Engineer: A leucine in one of the target's loops has several binder side chains gathered around it. The target is the epsilon subunit of DNA polymerase III from Marinobacter, and the binder is a 64-residue minibinder.

Target sequence: MSLAVIDTETTGLDTERDEILEIAILDENGDVLLNSLVRPTRHTEWPAAQRIHNISPEDVANAPTLTDLAQQIHDSVDGRTVVIYNADFDSELLKGYLGGAKEIRCCMEAYSYHQETITGEPWRRHKLVQAAYDADHDWGQDAAHRAIHDASATLTVWNWLDRQ

Starting binder: MKSLSLEEALEVAREIAEDYLEDGSFGGSPSKAARYLEEYMPNLSEEEQDEVLAEFYDLMGPIR

The predicted pose of the binder on its target:
């Protein structure tokens, strides 16, 4: 199955007001289809988010805008199943950019269904770090928290769920 | 909205993040959870609001 596993870093958590600052897209083999910083058009700073992901205004000053990346995003997802850990979040931020995708799947929903099935407990959401731990994901080196590391963990969880 | 201390607002941020995990609260929307949190911060300084938002962003990051 051809996959496009996507993760983003953002100015904040509000899909209507916040903007993408970084996008990573991996294929089903973990090969990089896209890994880019993104220059926002409506924000000049994001102090709260910056404390977490370390992406500064200076880091993105010369980056392409999301619109500049539109063709690369299209080419990365065209005809593929898109997998996102929390699909409602990133797919809303990418509204209008994923139209060629075969479908969009939420890895968190799949993991939560699995957990409900094996435990018998009521369905709930689970953090990526918990799902990745269960899937025995190797986070590797001490890189800054970046979209590509979370996309890699999402792919590990997705493949692990397919074997269950 | 309520007049909360920084420590009280941080506790609200933690409670909202936990509620998001446990149920259909906020319709599964991180955006709605974030907007709800904003209602608890109006008496905080901008720096205090940033601290609360950073805590919340961190708590929600692996589940956004």
């Amino acid at each position: 199955m051809s996959l496009a596993v996507i993760d983003t870093e953002t100015t904040g958590l509000d899909t209507e007001r916040d903007e993408i600052l970084e996008i990573a897209i991996l294929d089903e083999n973990g090969d990089v289809l896209l890994n880019s910083l993104v220059r926002p058009t409506r924000h000049t700073e994001w102090p709260a988010a910056q404390r977490i992901h370390n992406i500064s205004p200076e880091d993105v000053a010369n980056a392409p805008t999301l619109t500049d990346l539109a063709q690369q995003i299209h080419d990365s997802v065209d005809g593929r199943t898109v997998v996102i850990y929390n699909a409602d979040f990133d797919s809303e931020l990418l509204k209008g950019y994923l139209g060629g995708a075969k479908e969009i799947r939420c890895c968190m929903e799949a993991y939560s269904y699995h957990q409900e099935t094996i435990t018998g407990e009521p369905w709930r959401r689970h953090k990526l770090v918990q799902a990745a731990y269960d899937a025995d994901h190797d986070w590797g080196q001490d890189a800054a928290h970046r979209a590509i590391h979370d996309a890699s963990a999402t792919l590990t969880v997705w493949n692990w769920l397919d074997r269950q | 909205m309520k007049s909360l201390s920084l420590e009280e607002a941080l506790e609200v941020a933690r409670e909202i993040a936990e509620d998001y995990l446990e149920d259909g609260s906020f319709g599964g929307s991180p955006s709605k959870a974030a907007r709800y949190l904003e209602e608890y911060m109006p008496n905080l300084s901008e720096e205090e609001q940033d601290e609360v938002l950073a805590e919340f962003y961190d708590l929600m990051g692996p589940i956004r």

What surrounds that leucine?

Analyst: It is target L13, and binder F56, Y57, M60 and R64 rest against it. Just along the loop come the charged D14, E16 and R17, while another target loop presents R124, R125 and K127. All structures and outcomes here are computed, with none measured by experiment.

Engineer: What does E38M do, in the binder's second helix?

Analyst: It is predicted to be harmful. E38 forms a salt bridge with target R17, whereas methionine finds no lasting contact. An uncharged side chain has little to offer that arginine, which probably explains the loss.

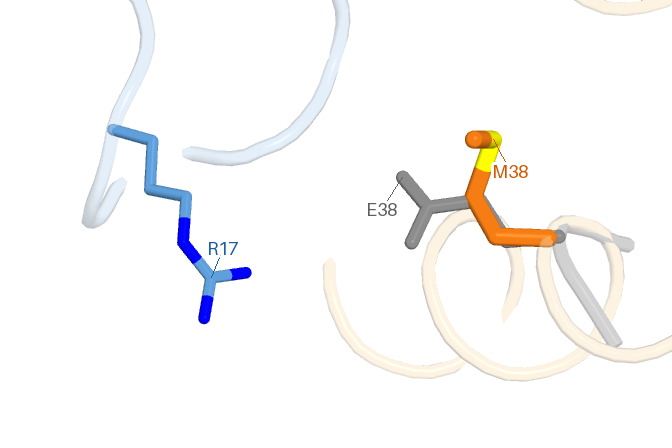
Binder E38M beside target R17, with the old side chain in gray, the new one in orange and target residues in blue. Each close-up shows one of several predicted models, with close polar atoms joined by dashes; only those that persist from model to model count as bonds in the text.

Engineer: And E51K, in the third helix?

Analyst: That design scores far below the baseline, still the starting binder. Binder E51 only grazes target R51, yet with lysine the complex has no reliable predicted arrangement. Putting a positive charge near an arginine may cause repulsion, though so faint a contact hardly explains so large an effect.

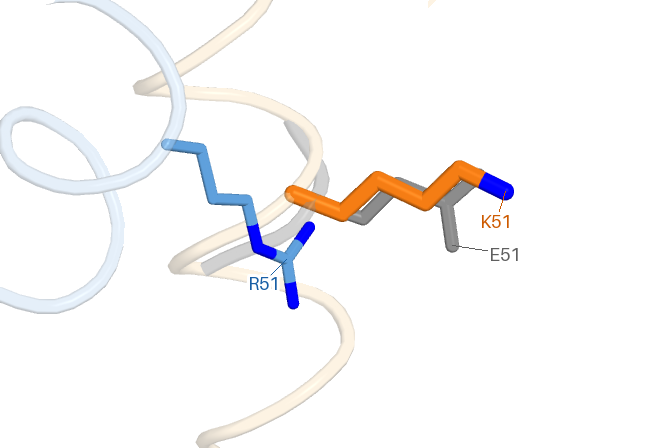
E51K near target R51, with the variant laid onto the earlier design's pose.

Engineer: How does R35Q fare, in the second helix?

Analyst: It is predicted to destabilize the complex. Binder R35 makes salt bridges with target D14 and E16, although it also lies near the like charge of R17. Glutamine keeps only a hydrogen bond to D14. Attraction to the acids seems to outweigh any repulsion from R17.

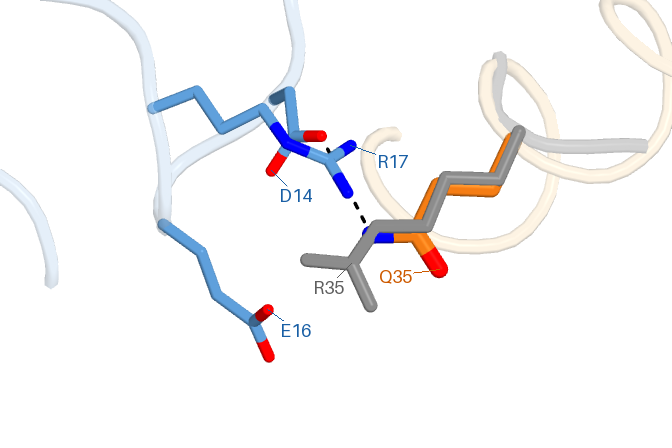
R35Q with target D14, E16 and R17.

Engineer: What about a tyrosine at binder position 38, E38Y?

Analyst: The substitution is predicted to be strongly deleterious. The salt bridge to target R17 goes, and the ring finds no stable partner. Elsewhere, binder Y20 loses its backbone hydrogen bond to target R125. New contacts, including salt bridges from binder D50 to target R51 and binder R64 to target D7, do not compensate. Both replacements of E38 suggest that its negative charge matters.

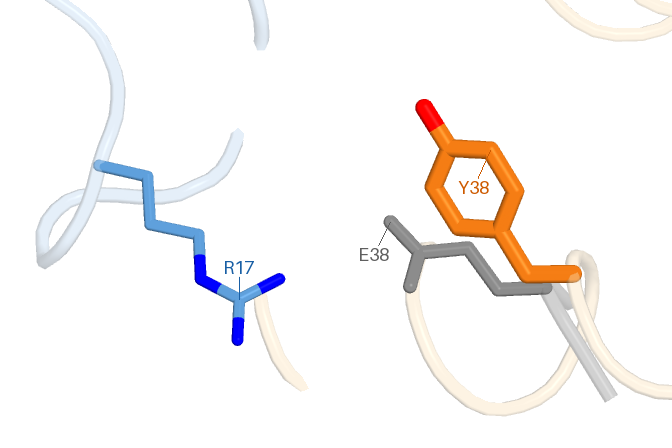
E38Y beside target R17.

Engineer: In the first helix, what comes of Y20E?

Analyst: It scores below the baseline. Binder Y20 hydrogen bonds to target N86, lies against R125 and makes a backbone hydrogen bond to that arginine. Glutamate retains only the backbone bond. Binder G27 gains a backbone bond to R125 and P30 meets target L13, but these apparently cannot replace the tyrosine's reach and flat surface.

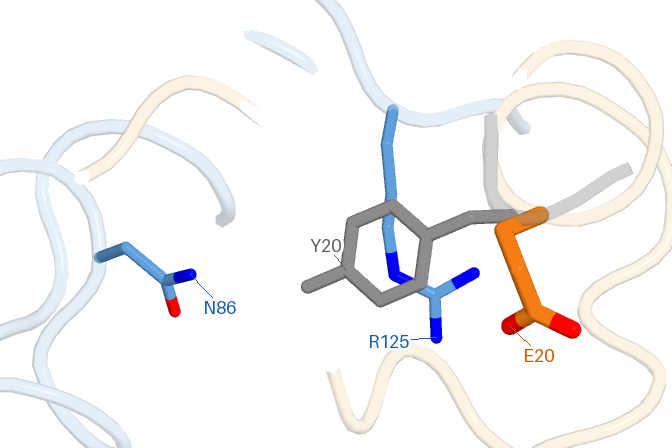
Y20E with target N86 and R125.

Engineer: And E22Q, in the loop that follows?

Analyst: This one is predicted to be neutral. Binder E22 gives up a salt bridge with target R124, and the glutamine makes a backbone hydrogen bond to R125. Either the exchange is even or the bridge contributes little. The baseline keeps E22.

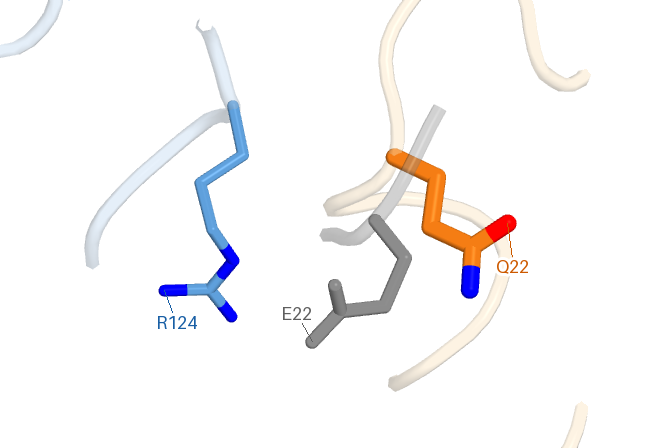
E22Q beside target R124.

Engineer: Where does Y20F land?

Analyst: It is predicted to be harmful. Phenylalanine preserves the packing and backbone bond with target R125, but has no hydroxyl to hydrogen bond with N86. Since Y20E loses that bond as well, the likely lesson is that this position needs a polar tip held at the right distance.

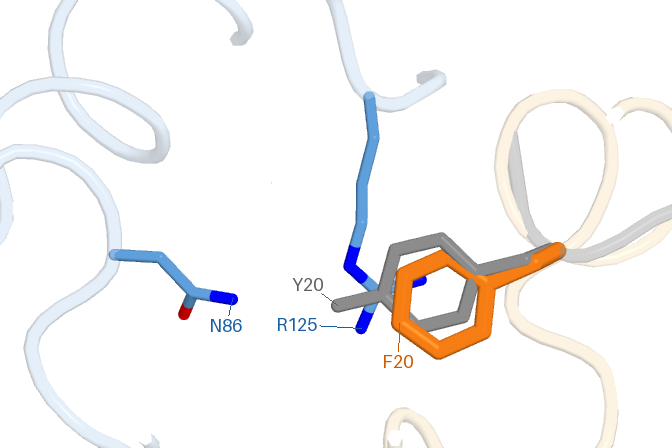
Y20F with target N86 and R125.

Engineer: What happens with R64Q, at the binder's C terminus?

Analyst: It is predicted to stabilize the complex, and becomes the new baseline. Binder R64 hydrogen bonds to the backbone of target T8, forms a salt bridge with E9 and lies against L13 and F89. Glutamine keeps just the L13 contact. Elsewhere, binder E18 gains a salt bridge with target R124, while binder E46 comes near the like charge of target E45. The local contacts do not explain the gain, but a smaller, neutral residue may let the binder settle differently.

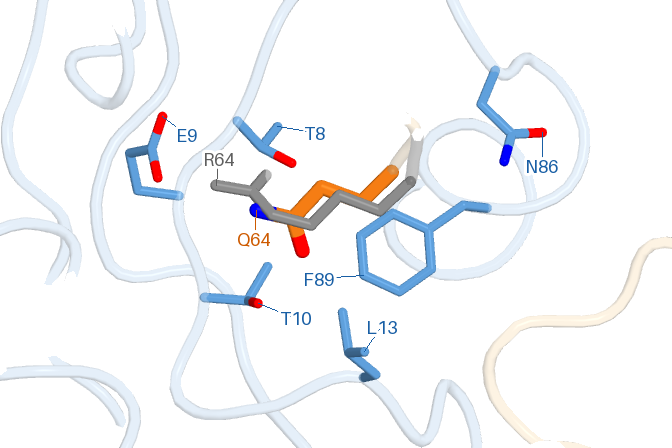
R64Q with target T8, E9, T10, L13, N86 and F89.

Engineer: With Q64 in place, how about G61Y in the same tail?

Analyst: That design scores far below the baseline. Binder G61 has no persistent target contact, and tyrosine merely brushes target E9, while binder P30 loses its packing against target F89. Glycine may permit a backbone turn that tyrosine resists, or the ring may be too bulky here.

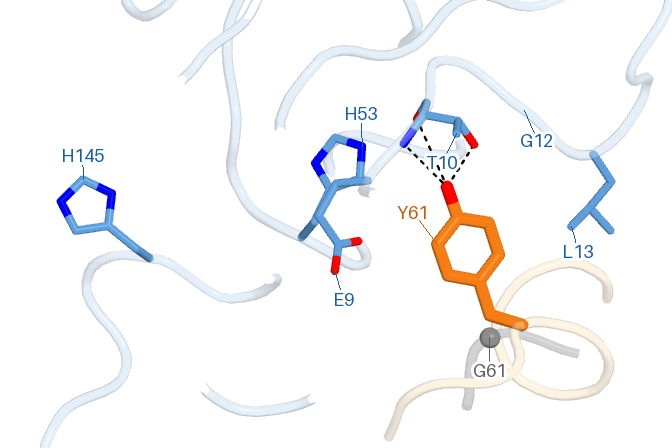
G61Y with target E9, T10, G12, L13, H53 and H145.

Engineer: What does S31N do, early in the second helix?

Analyst: It is predicted to be deleterious. Binder S31 hydrogen bonds to the backbone of target L13 and T15, and to the T15 side chain. Asparagine loses all of these and only rests against D14, as serine already does. A short hydroxyl appears to fit this loop where a longer amide does not.

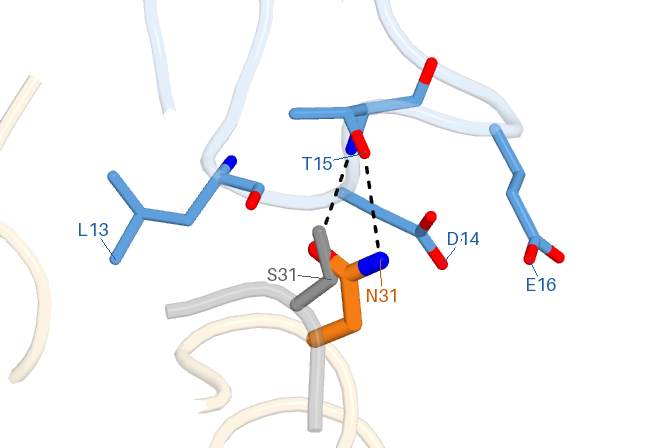
S31N with target L13, D14, T15 and E16.

Engineer: And A34N, a turn farther along that helix?

Analyst: It is predicted to be beneficial, so N34 joins Q64 in the baseline. Alanine hardly reaches target L13, whereas asparagine sits against it. Binder D58 loses its packing with target I52, but the design still comes out ahead. No hydrogen bond to the target appears for N34, so the benefit plausibly comes from filling space beside the leucine.

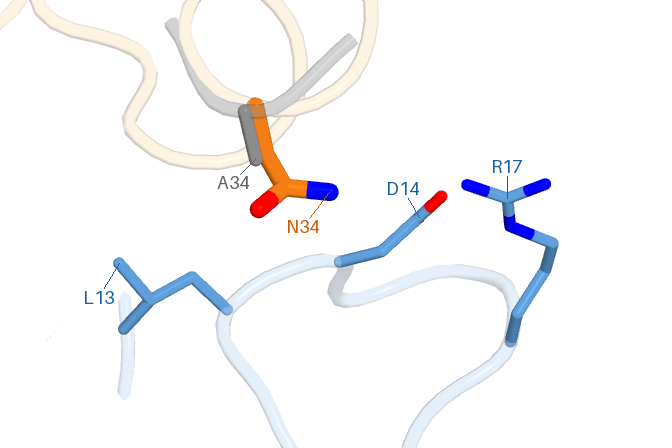
A34N with target L13, D14 and R17.

Engineer: How does L21A compare, in the first helix?

Analyst: The substitution is predicted to be harmless, with no real gain either. Alanine loses the leucine's packing against target R125, but the hydrogen bond between their backbones remains. That bond needs no particular side chain, which may explain the tolerance. The baseline keeps L21.

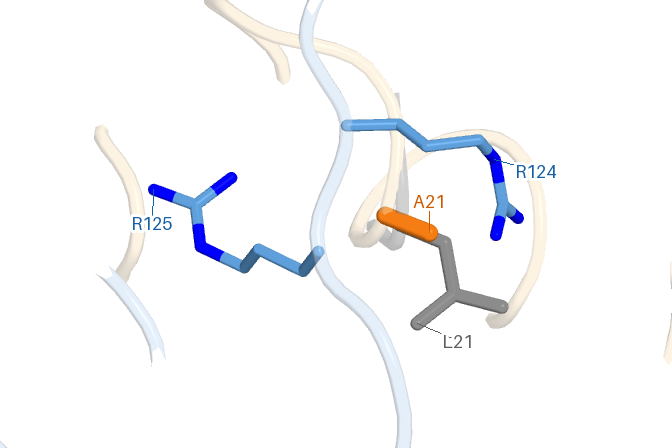
L21A with target R124 and R125.

Engineer: What about P62G, in the tail?

Analyst: It scores about level with the baseline, so P62 stays. In this baseline the proline has no consistent target contact, and glycine only skims target L13 and I52. Binder I63 gains packing with target T10, and Q64 gains a backbone hydrogen bond to T8 and packing with F89. The tail seems able to rearrange without net benefit.

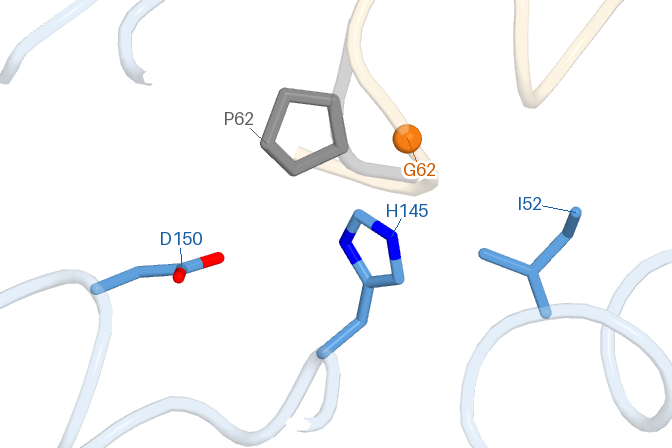
P62G with target I52, H145 and D150.

Engineer: What is the result of F56A, in the third helix?

Analyst: It is predicted to destabilize the complex severely. The ring of binder F56 lies against target L13, which alanine can scarcely reach. Binder I63 also loses its contacts with target G12 and H53, although D58 regains I52. The ring probably both shields the leucine from water and supports the neighbouring tail.

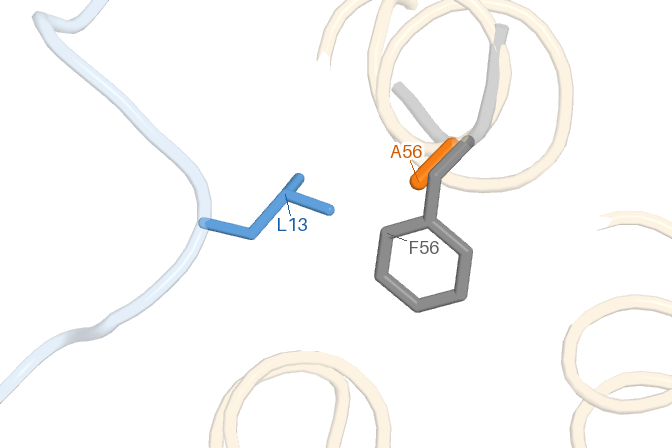
F56A beside target L13.

Engineer: And Q64K, at the end of the chain?

Analyst: It scores below the baseline. Binder Q64 now makes only glancing contact with target D7 and E9, and lysine forms a salt bridge with D7. However, binder I63 comes away from target G12 and I52, and D58 trades its backbone hydrogen bond to K127 for packing on I52. Both arginine and lysine reach a target acid, yet each scores below glutamine, perhaps because that pairing draws the tail out of a better position.

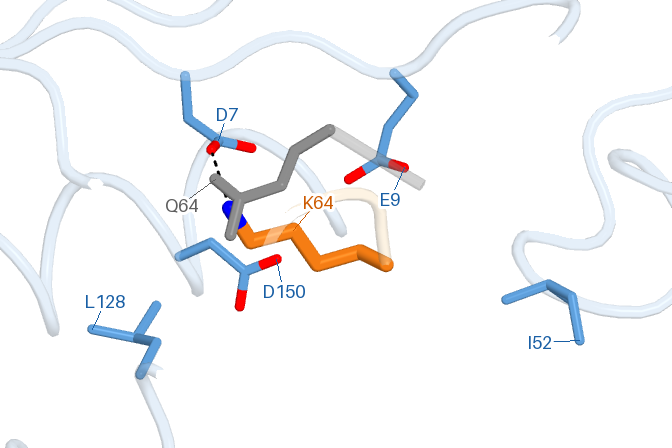
Q64K with target D7, E9, I52, L128 and D150, with the old binder laid onto the new pose.

Engineer: How does I63H fare, next door?

Analyst: It is predicted to be harmful. Binder I63 nestles among target G12, L13, I52 and H53. Histidine gives up these contacts and only brushes T8 and F89, while binder D58 picks up I52. A branched, nonpolar side chain appears to suit that hollow better than a flat, polar ring.

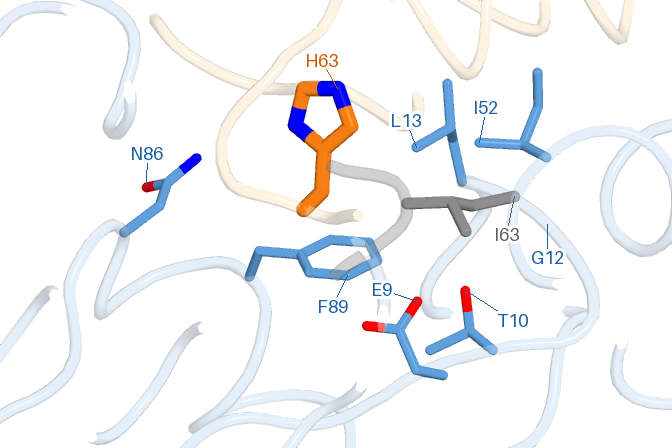
I63H with target E9, T10, G12, L13, I52, N86 and F89.

Engineer: Which design is best overall?

Analyst: The one carrying R64Q and A34N. It scores far above the starting binder, and its interface is predicted with confidence.

Final binder: MKSLSLEEALEVAREIAEDYLEDGSFGGSPSKANRYLEEYMPNLSEEEQDEVLAEFYDLMGPIQ

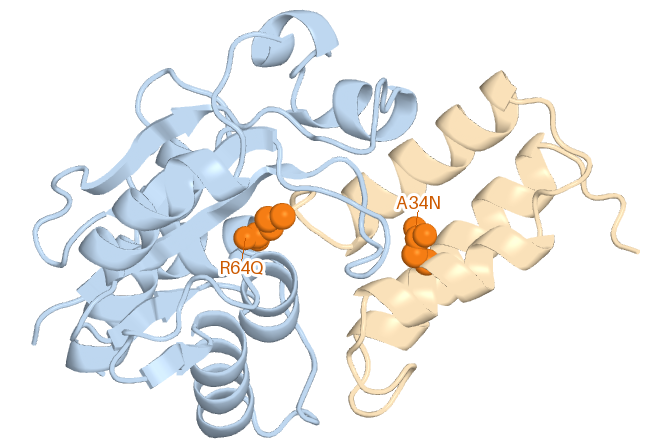
The whole final complex, with the target in pale blue, the binder in pale orange and the side chains changed by R64Q and A34N as orange spheres.

Engineer: So what does this target want from a binder?

Analyst: The predictions favor close packing around target L13, with a large ring at binder 56, a branched hydrophobic residue at 63 and asparagine over alanine at 34. Binder Y57 and M60 also cover that leucine, though no substitution tests them.

Around this centre, they favor matched polar groups on the binder: a small hydroxyl at 31 for the loop at target T15, arginine at 35 for D14 and E16, glutamate at 38 for R17, and tyrosine at 20 for N86 and R125. Binder positions 21, 22 and 62 each tolerate the substitution tried.

The predictions argue against lysine at binder 51, a bulky ring in place of G61, and a positive side chain at 64, where neutral glutamine scores better even without a salt bridge.